# Fitting a nanobody to an NTF2 family protein

A surface that mixes oily and polar side chains poses two problems at once. A binder has to cover the hydrophobic parts closely, and it has to offer new partners to any polar groups it cuts off from water. This site, on a nuclear transport factor 2 (NTF2) family protein from Herbidospora, is such a mixture: hydrophobic strands lie beside loops and helices carrying aromatic rings, amides and charges.

Target sequence: MDFIELTERAWKANREGDASFYDAYLTDDPVAISPWGVETDRAAILRTFAENENPYTRTDQSEHRVVRLSDTSVVHTARVEIDSERGTMVVHATTTMVLDSSGAWRAAVFQITPVA

Starting nanobody: QVQLVESGGGLVQPGGSLRLSCAASGFTFETDPNYRMGWFRQAPGQGLEAVAAILLGDGSTYYADSVKGRFTISRDNSKNTLYLQMNSLRAEDTAVYYCAAYDVGKGGFGPFFQYWGQGTLVTVSS

All structures and outcomes here are computed rather than measured, with each mutation's effect inferred from how a model rates the predicted interface. Residues are numbered sequentially along each chain, not by an antibody scheme.

In the starting model, the nanobody surrounds the target's Trp36 with its own Arg36, Phe40, Ala50, Ala53, Tyr62 and Phe113. Its CDR3 loop lays Phe109, Pro111 and Phe112 against the target's strands, while Lys106 forms a salt bridge with the target's Glu53. Each round mutates the parent, meaning the best design so far, and is compared with it.

## Round 1: G107D and F109W

G107D and F109W, both in CDR3, send computed binding sharply down. In the parent, Gly107 only grazes the target's Thr48 and Asn52, whereas Phe109 rests against target residues Ala32, Ile33, Ser34, Phe110 and Ile112. The mutant has no reliable pose. Tryptophan may be too bulky, or aspartate may restrict a flexible stretch of loop, but the two effects cannot be separated.

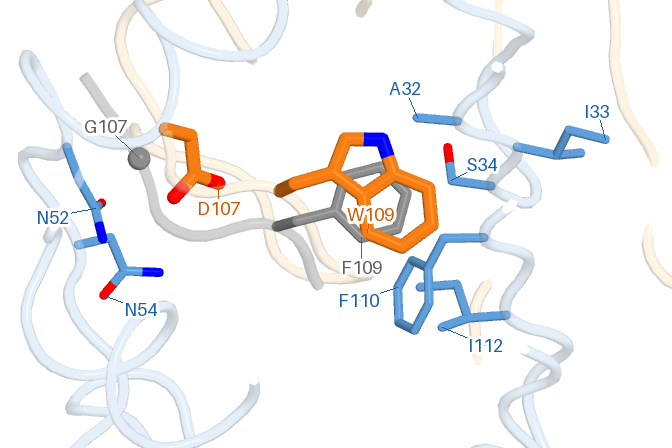
G107D and F109W, with old side chains in gray, new ones in orange and target residues, including Ala32, Ile33, Ser34 and Phe110, in blue. Throughout, dashed lines are the polar contacts of just the one model drawn; the text follows the consensus of the predictions, so the two can differ.

## Round 2: Q114R

Q114R, near the end of CDR3, is predicted to be beneficial and joins the parent. Glutamine brushes the target's Glu53 and Asn54, and arginine touches Glu53 and Pro55 just as lightly. A positive charge near the glutamate could help, though these faint contacts do not establish a cause.

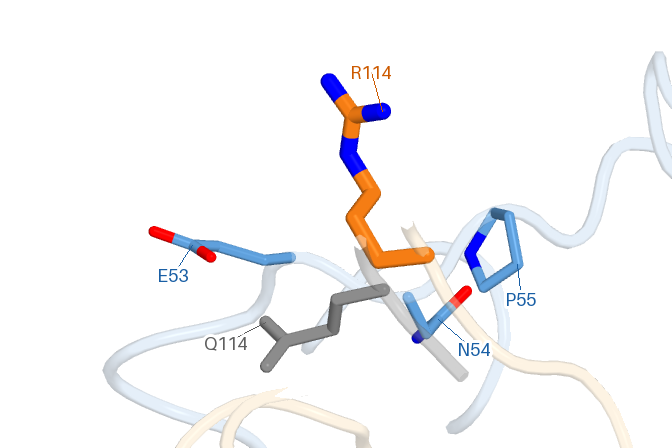
Q114R beside the target's Glu53, Asn54 and Pro55.

## Round 3: F112I

With F112I in CDR3, computed binding falls steeply. The parent's Phe112 spreads across the target's Tyr56, Ile82, Ser84, Gly87, Thr88 and Met89, and the isoleucine variant cannot be placed with confidence. Both side chains are oily, so hydrophobicity alone seems insufficient in this parent, which keeps its phenylalanine.

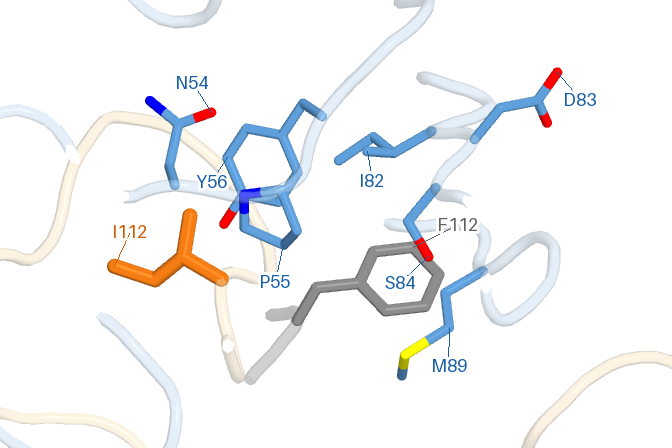
F112I laid onto the parent's pose, near the target's Tyr56, Ile82, Ser84 and Met89.

## Round 4: F113L

The CDR3 mutation F113L is predicted to be strongly deleterious. Phe113 is part of the cluster around the target's Trp36, and with leucine the model finds no convincing complex. A flat aromatic ring probably fits against the indole in a way that a smaller, branched side chain cannot.

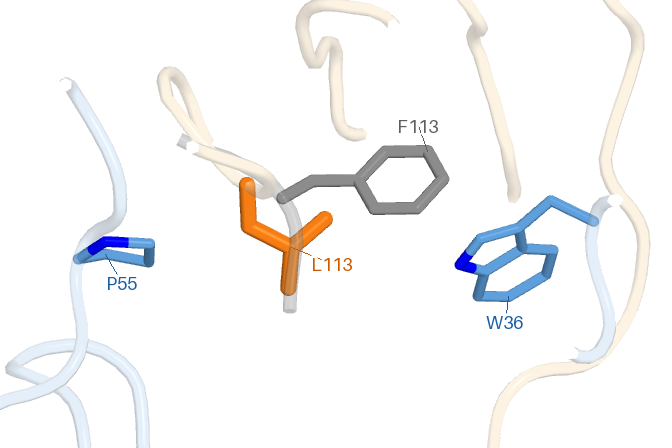
F113L overlaid on the parent's pose, with the target's Trp36 and Pro55.

## Round 5: R36F

Computed binding drops heavily with R36F in CDR1. The binder's Arg36 lies against the target's Trp36, while the phenylalanine variant has no dependable pose. Arginine can hold its flat, positively charged end against an aromatic face, a cation–π interaction that phenylalanine cannot supply and that may matter here.

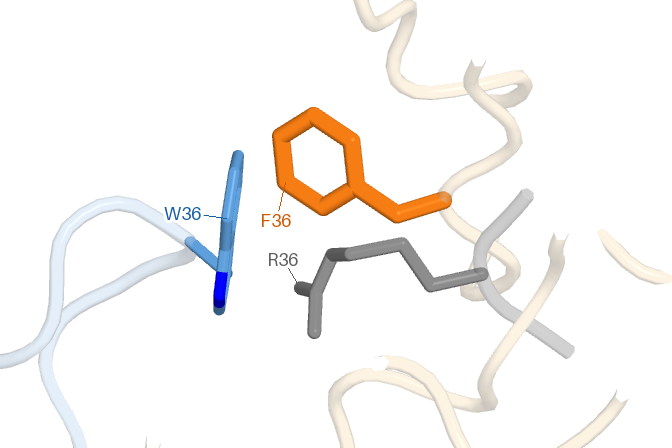
The binder's R36F next to the target's Trp36.

## Round 6: R36Y

R36Y, at the same position, is predicted to be deleterious. Like arginine, tyrosine contacts the target's Trp36, and the binder's Pro111 gains a backbone hydrogen bond to that residue. However, the binder's Tyr98 loses its packing with target Arg86, and Gly108 loses a backbone hydrogen bond to target Thr48. The ring seems to be accommodated at a cost elsewhere, and Arg36 stays.

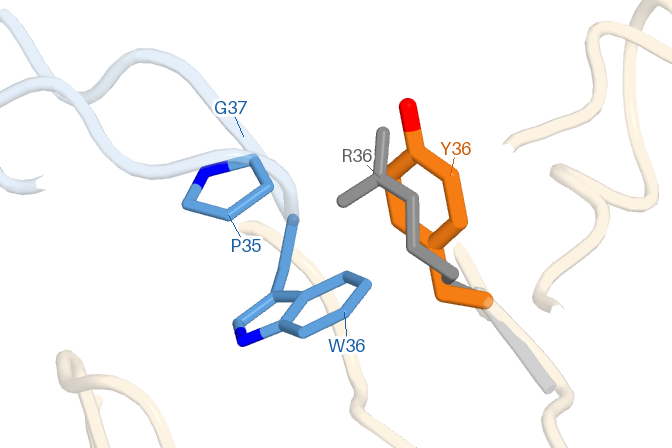
R36Y with the parent laid onto the new pose, beside the target's Pro35, Trp36 and Gly37.

## Round 7: Y62S

Y62S in CDR2 brings a large fall in computed binding. Tyr62 forms another wall around the target's Trp36, and the serine variant yields no trustworthy arrangement. Serine keeps a hydroxyl but gives up the ring, suggesting that the position needs tyrosine's reach and surface.

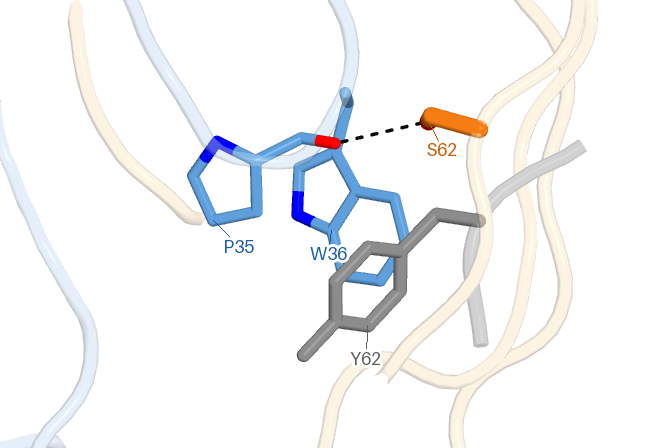
Y62S near the target's Pro35 and Trp36.

## Round 8: K106G

The prediction for K106G, in CDR3, is strongly deleterious. The parent's Lys106 lies along the target's Glu53, and their backbones share a hydrogen bond. With glycine, the pose becomes uncertain. Glycine could in principle make the same backbone bond, so the likelier costs are lost packing, lost charge or a floppier loop.

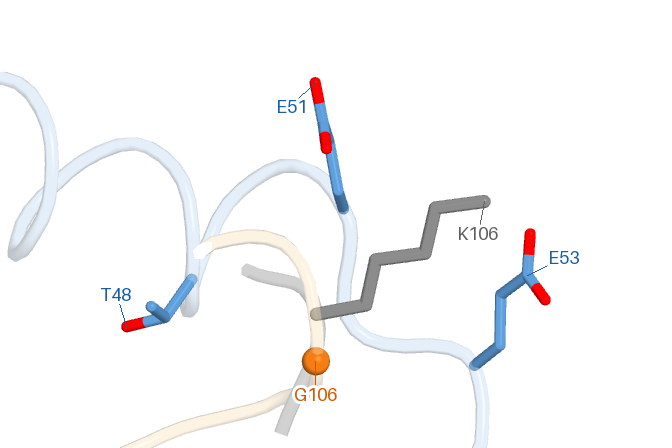
K106G with the target's Thr48, Glu51 and Glu53.

## Round 9: R36V

R36V takes computed binding far below the parent's. Arginine's contact between CDR1 and the target's Trp36 gives way to a complex the model cannot settle. Valine is short and uncharged, and presumably offers neither the reach nor the electrostatic attraction of arginine.

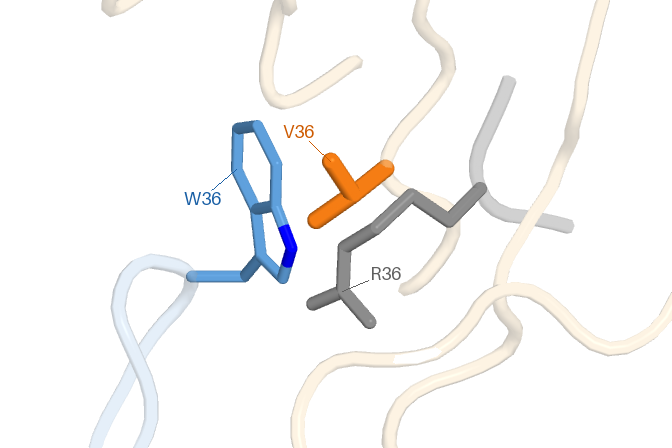
The binder's R36V beside the target's Trp36.

## Round 10: G105N

Computed binding goes up with G105N in CDR3, and the mutation is carried forward alongside Q114R. Gly105 only skims the target's Arg47, Thr48 and Glu51, whereas asparagine hydrogen-bonds to Arg47. The binder's Arg114 also gains packing against target Asn54. A small neutral amide suits this polar stretch of helix, and the new bond plausibly explains the gain.

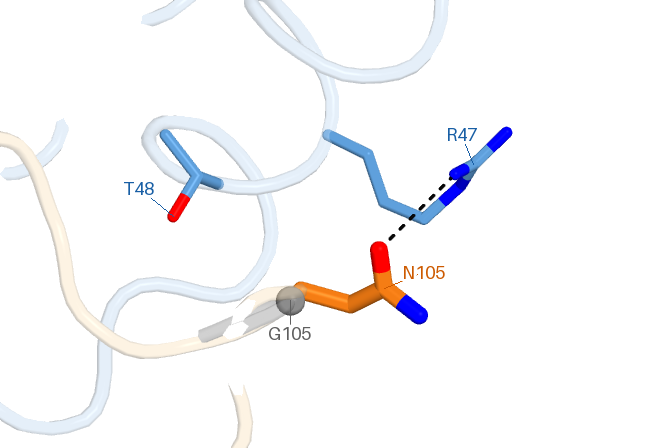
G105N next to the target's Arg47 and Thr48.

## Round 11: F112I

Tried on the updated parent, F112I is again predicted to be strongly deleterious. Here Phe112 covers the same target patch, including Tyr56, Ile82 and Met89, and its backbone bonds to target Asn54. The isoleucine variant still lacks a reliable pose, so Asn105 apparently does not compensate for the swap.

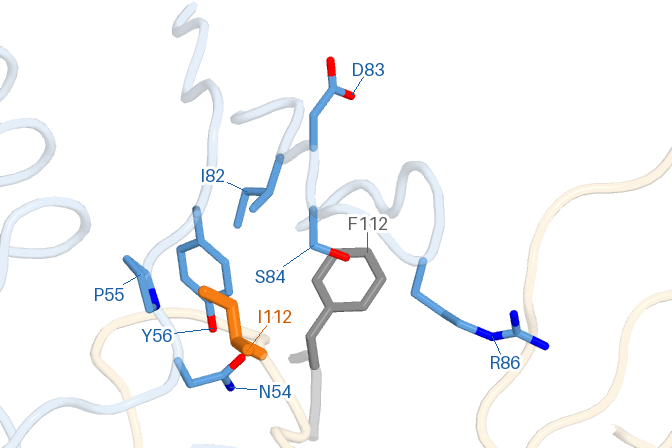
F112I superimposed on the parent's pose, near the target's Asn54, Tyr56, Ile82 and Ser84.

## Round 12: F109E

F109E in CDR3 makes computed binding plunge. Phe109 sits among the target's Ala32, Ile33, Ser34, Phe49, Phe110 and Ile112, with a backbone hydrogen bond to Asn14. No credible complex emerges with glutamate. A likely reason is the cost of stripping water from a carboxylate in such nonpolar surroundings.

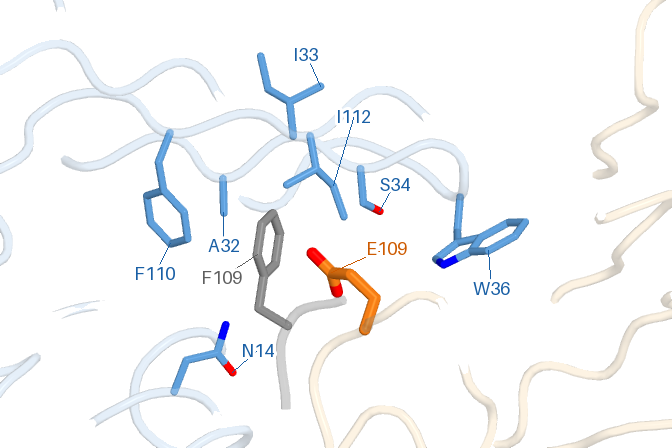
F109E laid onto the parent's pose, among the target's Asn14, Ala32, Ile33, Phe110 and Ile112.

## Round 13: R36F

R36F, now in a parent carrying Asn105, once more lowers computed binding severely. Arginine rests against the target's Trp36, and the phenylalanine variant again cannot be positioned reliably. Together with the tyrosine and valine results, this suggests that neither a ring nor an oily side chain substitutes for arginine's long, charged one.

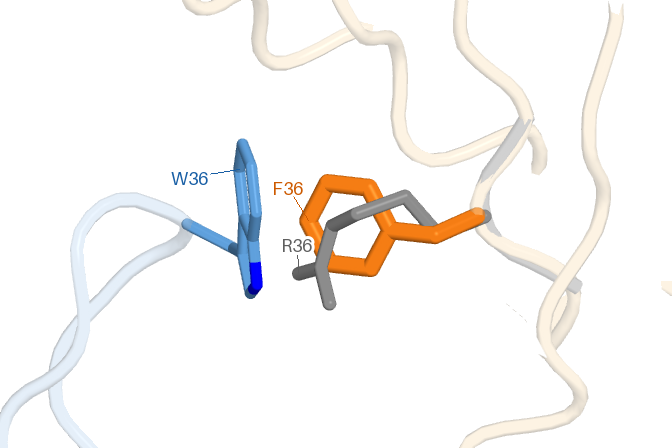
The binder's R36F overlaid on the parent's pose, with the target's Trp36.

## Round 14: G108Y and P111Q

Together, G108Y and P111Q in CDR3 are predicted to be highly deleterious. Gly108 makes backbone hydrogen bonds to the target's Thr48 and Asn52, and Pro111 nestles against target Ile82, Met89 and Val91. The double mutant's pose is unresolved. Tyrosine could crowd a close backbone approach, while glutamine puts a flexible polar group on an oily patch. Either or both may be responsible.

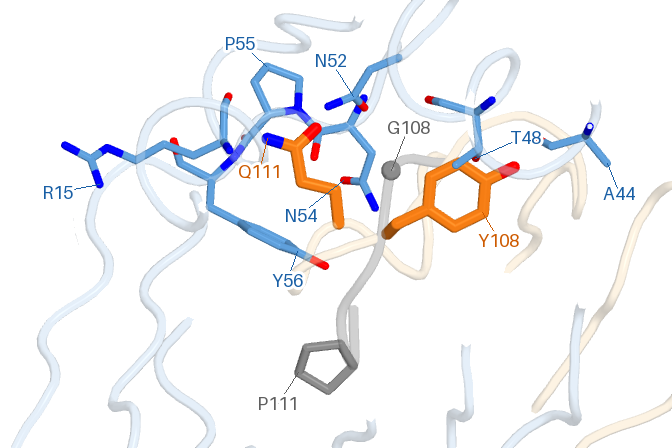
G108Y and P111Q laid onto the parent's pose, near the target's Thr48, Asn52, Pro55 and Tyr56.

## Round 15: F109N and F112M

The CDR3 pair F109N and F112M is predicted to be roughly neutral, and the parent is retained. Asn109 keeps the backbone bond to the target's Asn14, but its packing shrinks to target Phe49. Met112 holds on to the target's Tyr56, Ser84 and Met89 and adds Pro55, while leaving Ile82, Gly87 and Thr88.

Elsewhere, the binder's Leu48, Pro111 and Gly117 gain contacts with target Gly87, Ile112 and Arg86, respectively. Hydrogen bonds are lost from Tyr98 to target Arg86 and from Gly107 and Gly108 to target Thr48. Gains may be offsetting losses. In this combination at least, position 109 can do without a ring.

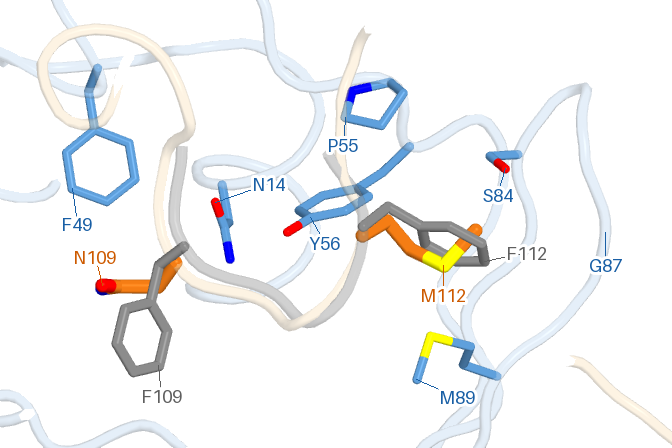
F109N and F112M with the target's Asn14, Phe49, Pro55, Tyr56 and Met89.

## Round 16: N105Q and F109R

Computed binding goes far down when N105Q and F109R are combined in CDR3. In the parent, Asn105 bonds to the target's Arg47 and Phe109 covers the patch around target Phe49 and Phe110. The mutant has no well-defined pose. A charge at position 109 may be the trouble, as suspected for glutamate, although the longer amide at 105 could also contribute.

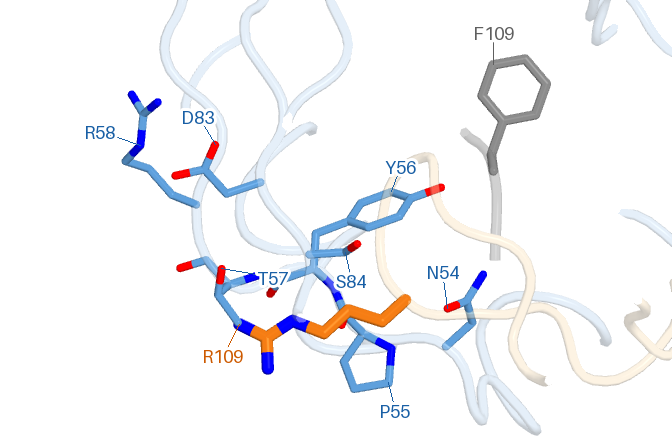
F109R overlaid on the parent's pose, with target residues including Asn54, Tyr56, Arg58 and Asp83.

## Round 17: Y102L and F112I

Y102L and F112I, both in CDR3, send computed binding sharply up, and both enter the parent. Tyr102 only grazes the target's Trp36, and Leu102 makes no consistent target contact. The binder's Ile112 keeps phenylalanine's packing with target Tyr56, Ile82, Ser84 and Met89 and adds Pro55, but gives up Gly87, Thr88 and the backbone bond to Asn54.

The binder's Leu48 now meets target Gly87, and Gly110 gains a backbone hydrogen bond to target Trp36. Meanwhile, Tyr98 loses its hydrogen bond to target Arg86, Lys106 its salt bridge with Glu53, and Arg114 its packing with Asn54.

F112I alone is predicted to be strongly deleterious in this same parent in round 11, so Y102L is what changes its fate. The contacts do not show how, though leucine might let CDR3 settle differently. Y102L is not tested alone, so its value without isoleucine is unknown.

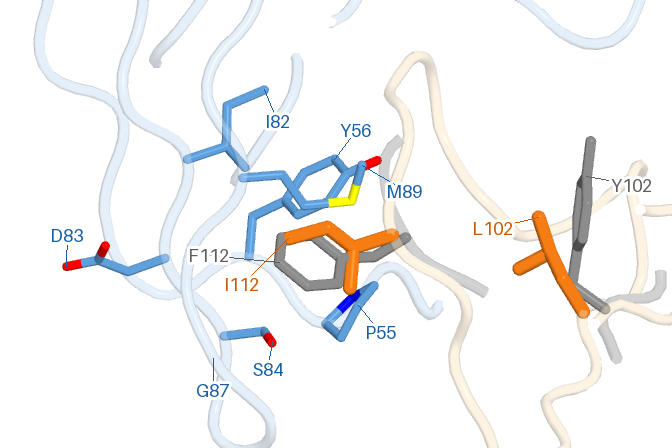
Y102L and F112I, with the target's Pro55, Tyr56, Ile82, Ser84 and Met89.

## Round 18: G110A and I112L

The CDR3 mutations G110A and I112L are jointly predicted to be deleterious and are not kept. Ala110 retains glycine's backbone bonds to the target's Trp36 and Tyr56 and adds packing with Pro55 and Tyr56. Leu112, however, keeps only target Met89 from isoleucine's patch.

The binder's Phe109 shifts from target Ile33 and Ser34 toward Ile45, Phe40 gains contact with target Trp36, and Leu48 loses target Met89. The added methyl may compete for space with residue 112, or leucine's branching may fit less well.

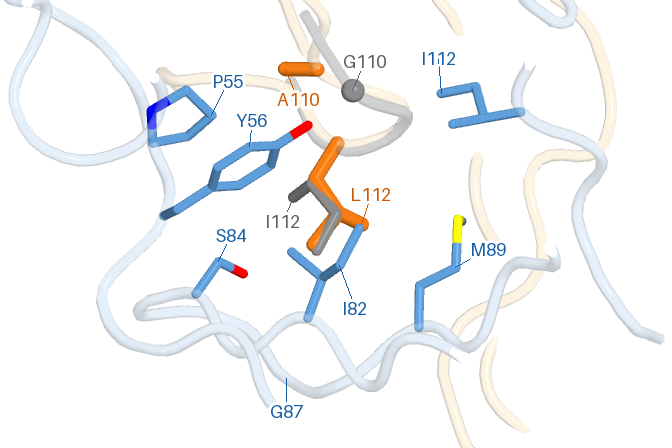
The binder's G110A and I112L near the target's Pro55, Tyr56, Ile82 and Met89.

## The best design

The best design comes from round 17 and carries Y102L, G105N, F112I and Q114R. Its modelled interface is confident, and its computed binding is far above that of the starting nanobody.

Final sequence: QVQLVESGGGLVQPGGSLRLSCAASGFTFETDPNYRMGWFRQAPGQGLEAVAAILLGDGSTYYADSVKGRFTISRDNSKNTLYLQMNSLRAEDTAVYYCAALDVNKGGFGPIFRYWGQGTLVTVSS

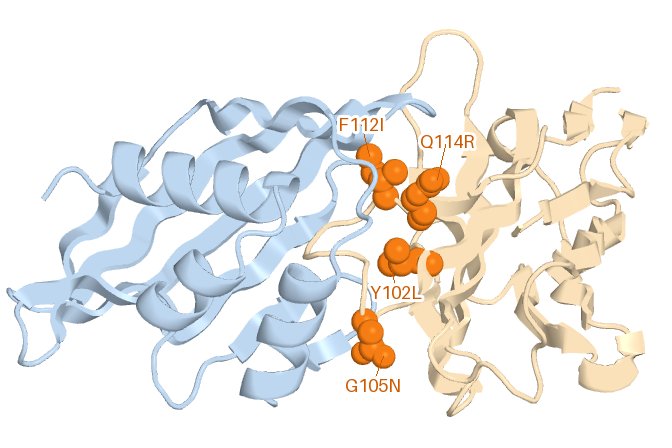
The whole final complex, with the target in pale blue, the binder in pale orange and side chains that differ from the start as orange spheres.

## What this target wants from a binder

The predictions favor enclosing the target's Trp36 with an arginine at binder position 36 and aromatic rings at 62 and 113. Along the target's polar edge, they favor Asn105 by Arg47, with Lys106 and Arg114 near Glu53. Glycines at binder positions 107, 108 and 110 supply backbone hydrogen bonds and are prudent to keep, although each is changed only alongside another mutation.

On the target's strands, the preferred cover is hydrophobic: the binder's Phe109, Pro111 and Ile112, the last paired with Leu102. Asparagine at 109 is tolerated together with methionine at 112, but brings no predicted gain.

The predictions argue against a charge at 109, smaller side chains around the target's tryptophan, glycine at 106, and isoleucine at 112 while position 102 is still tyrosine.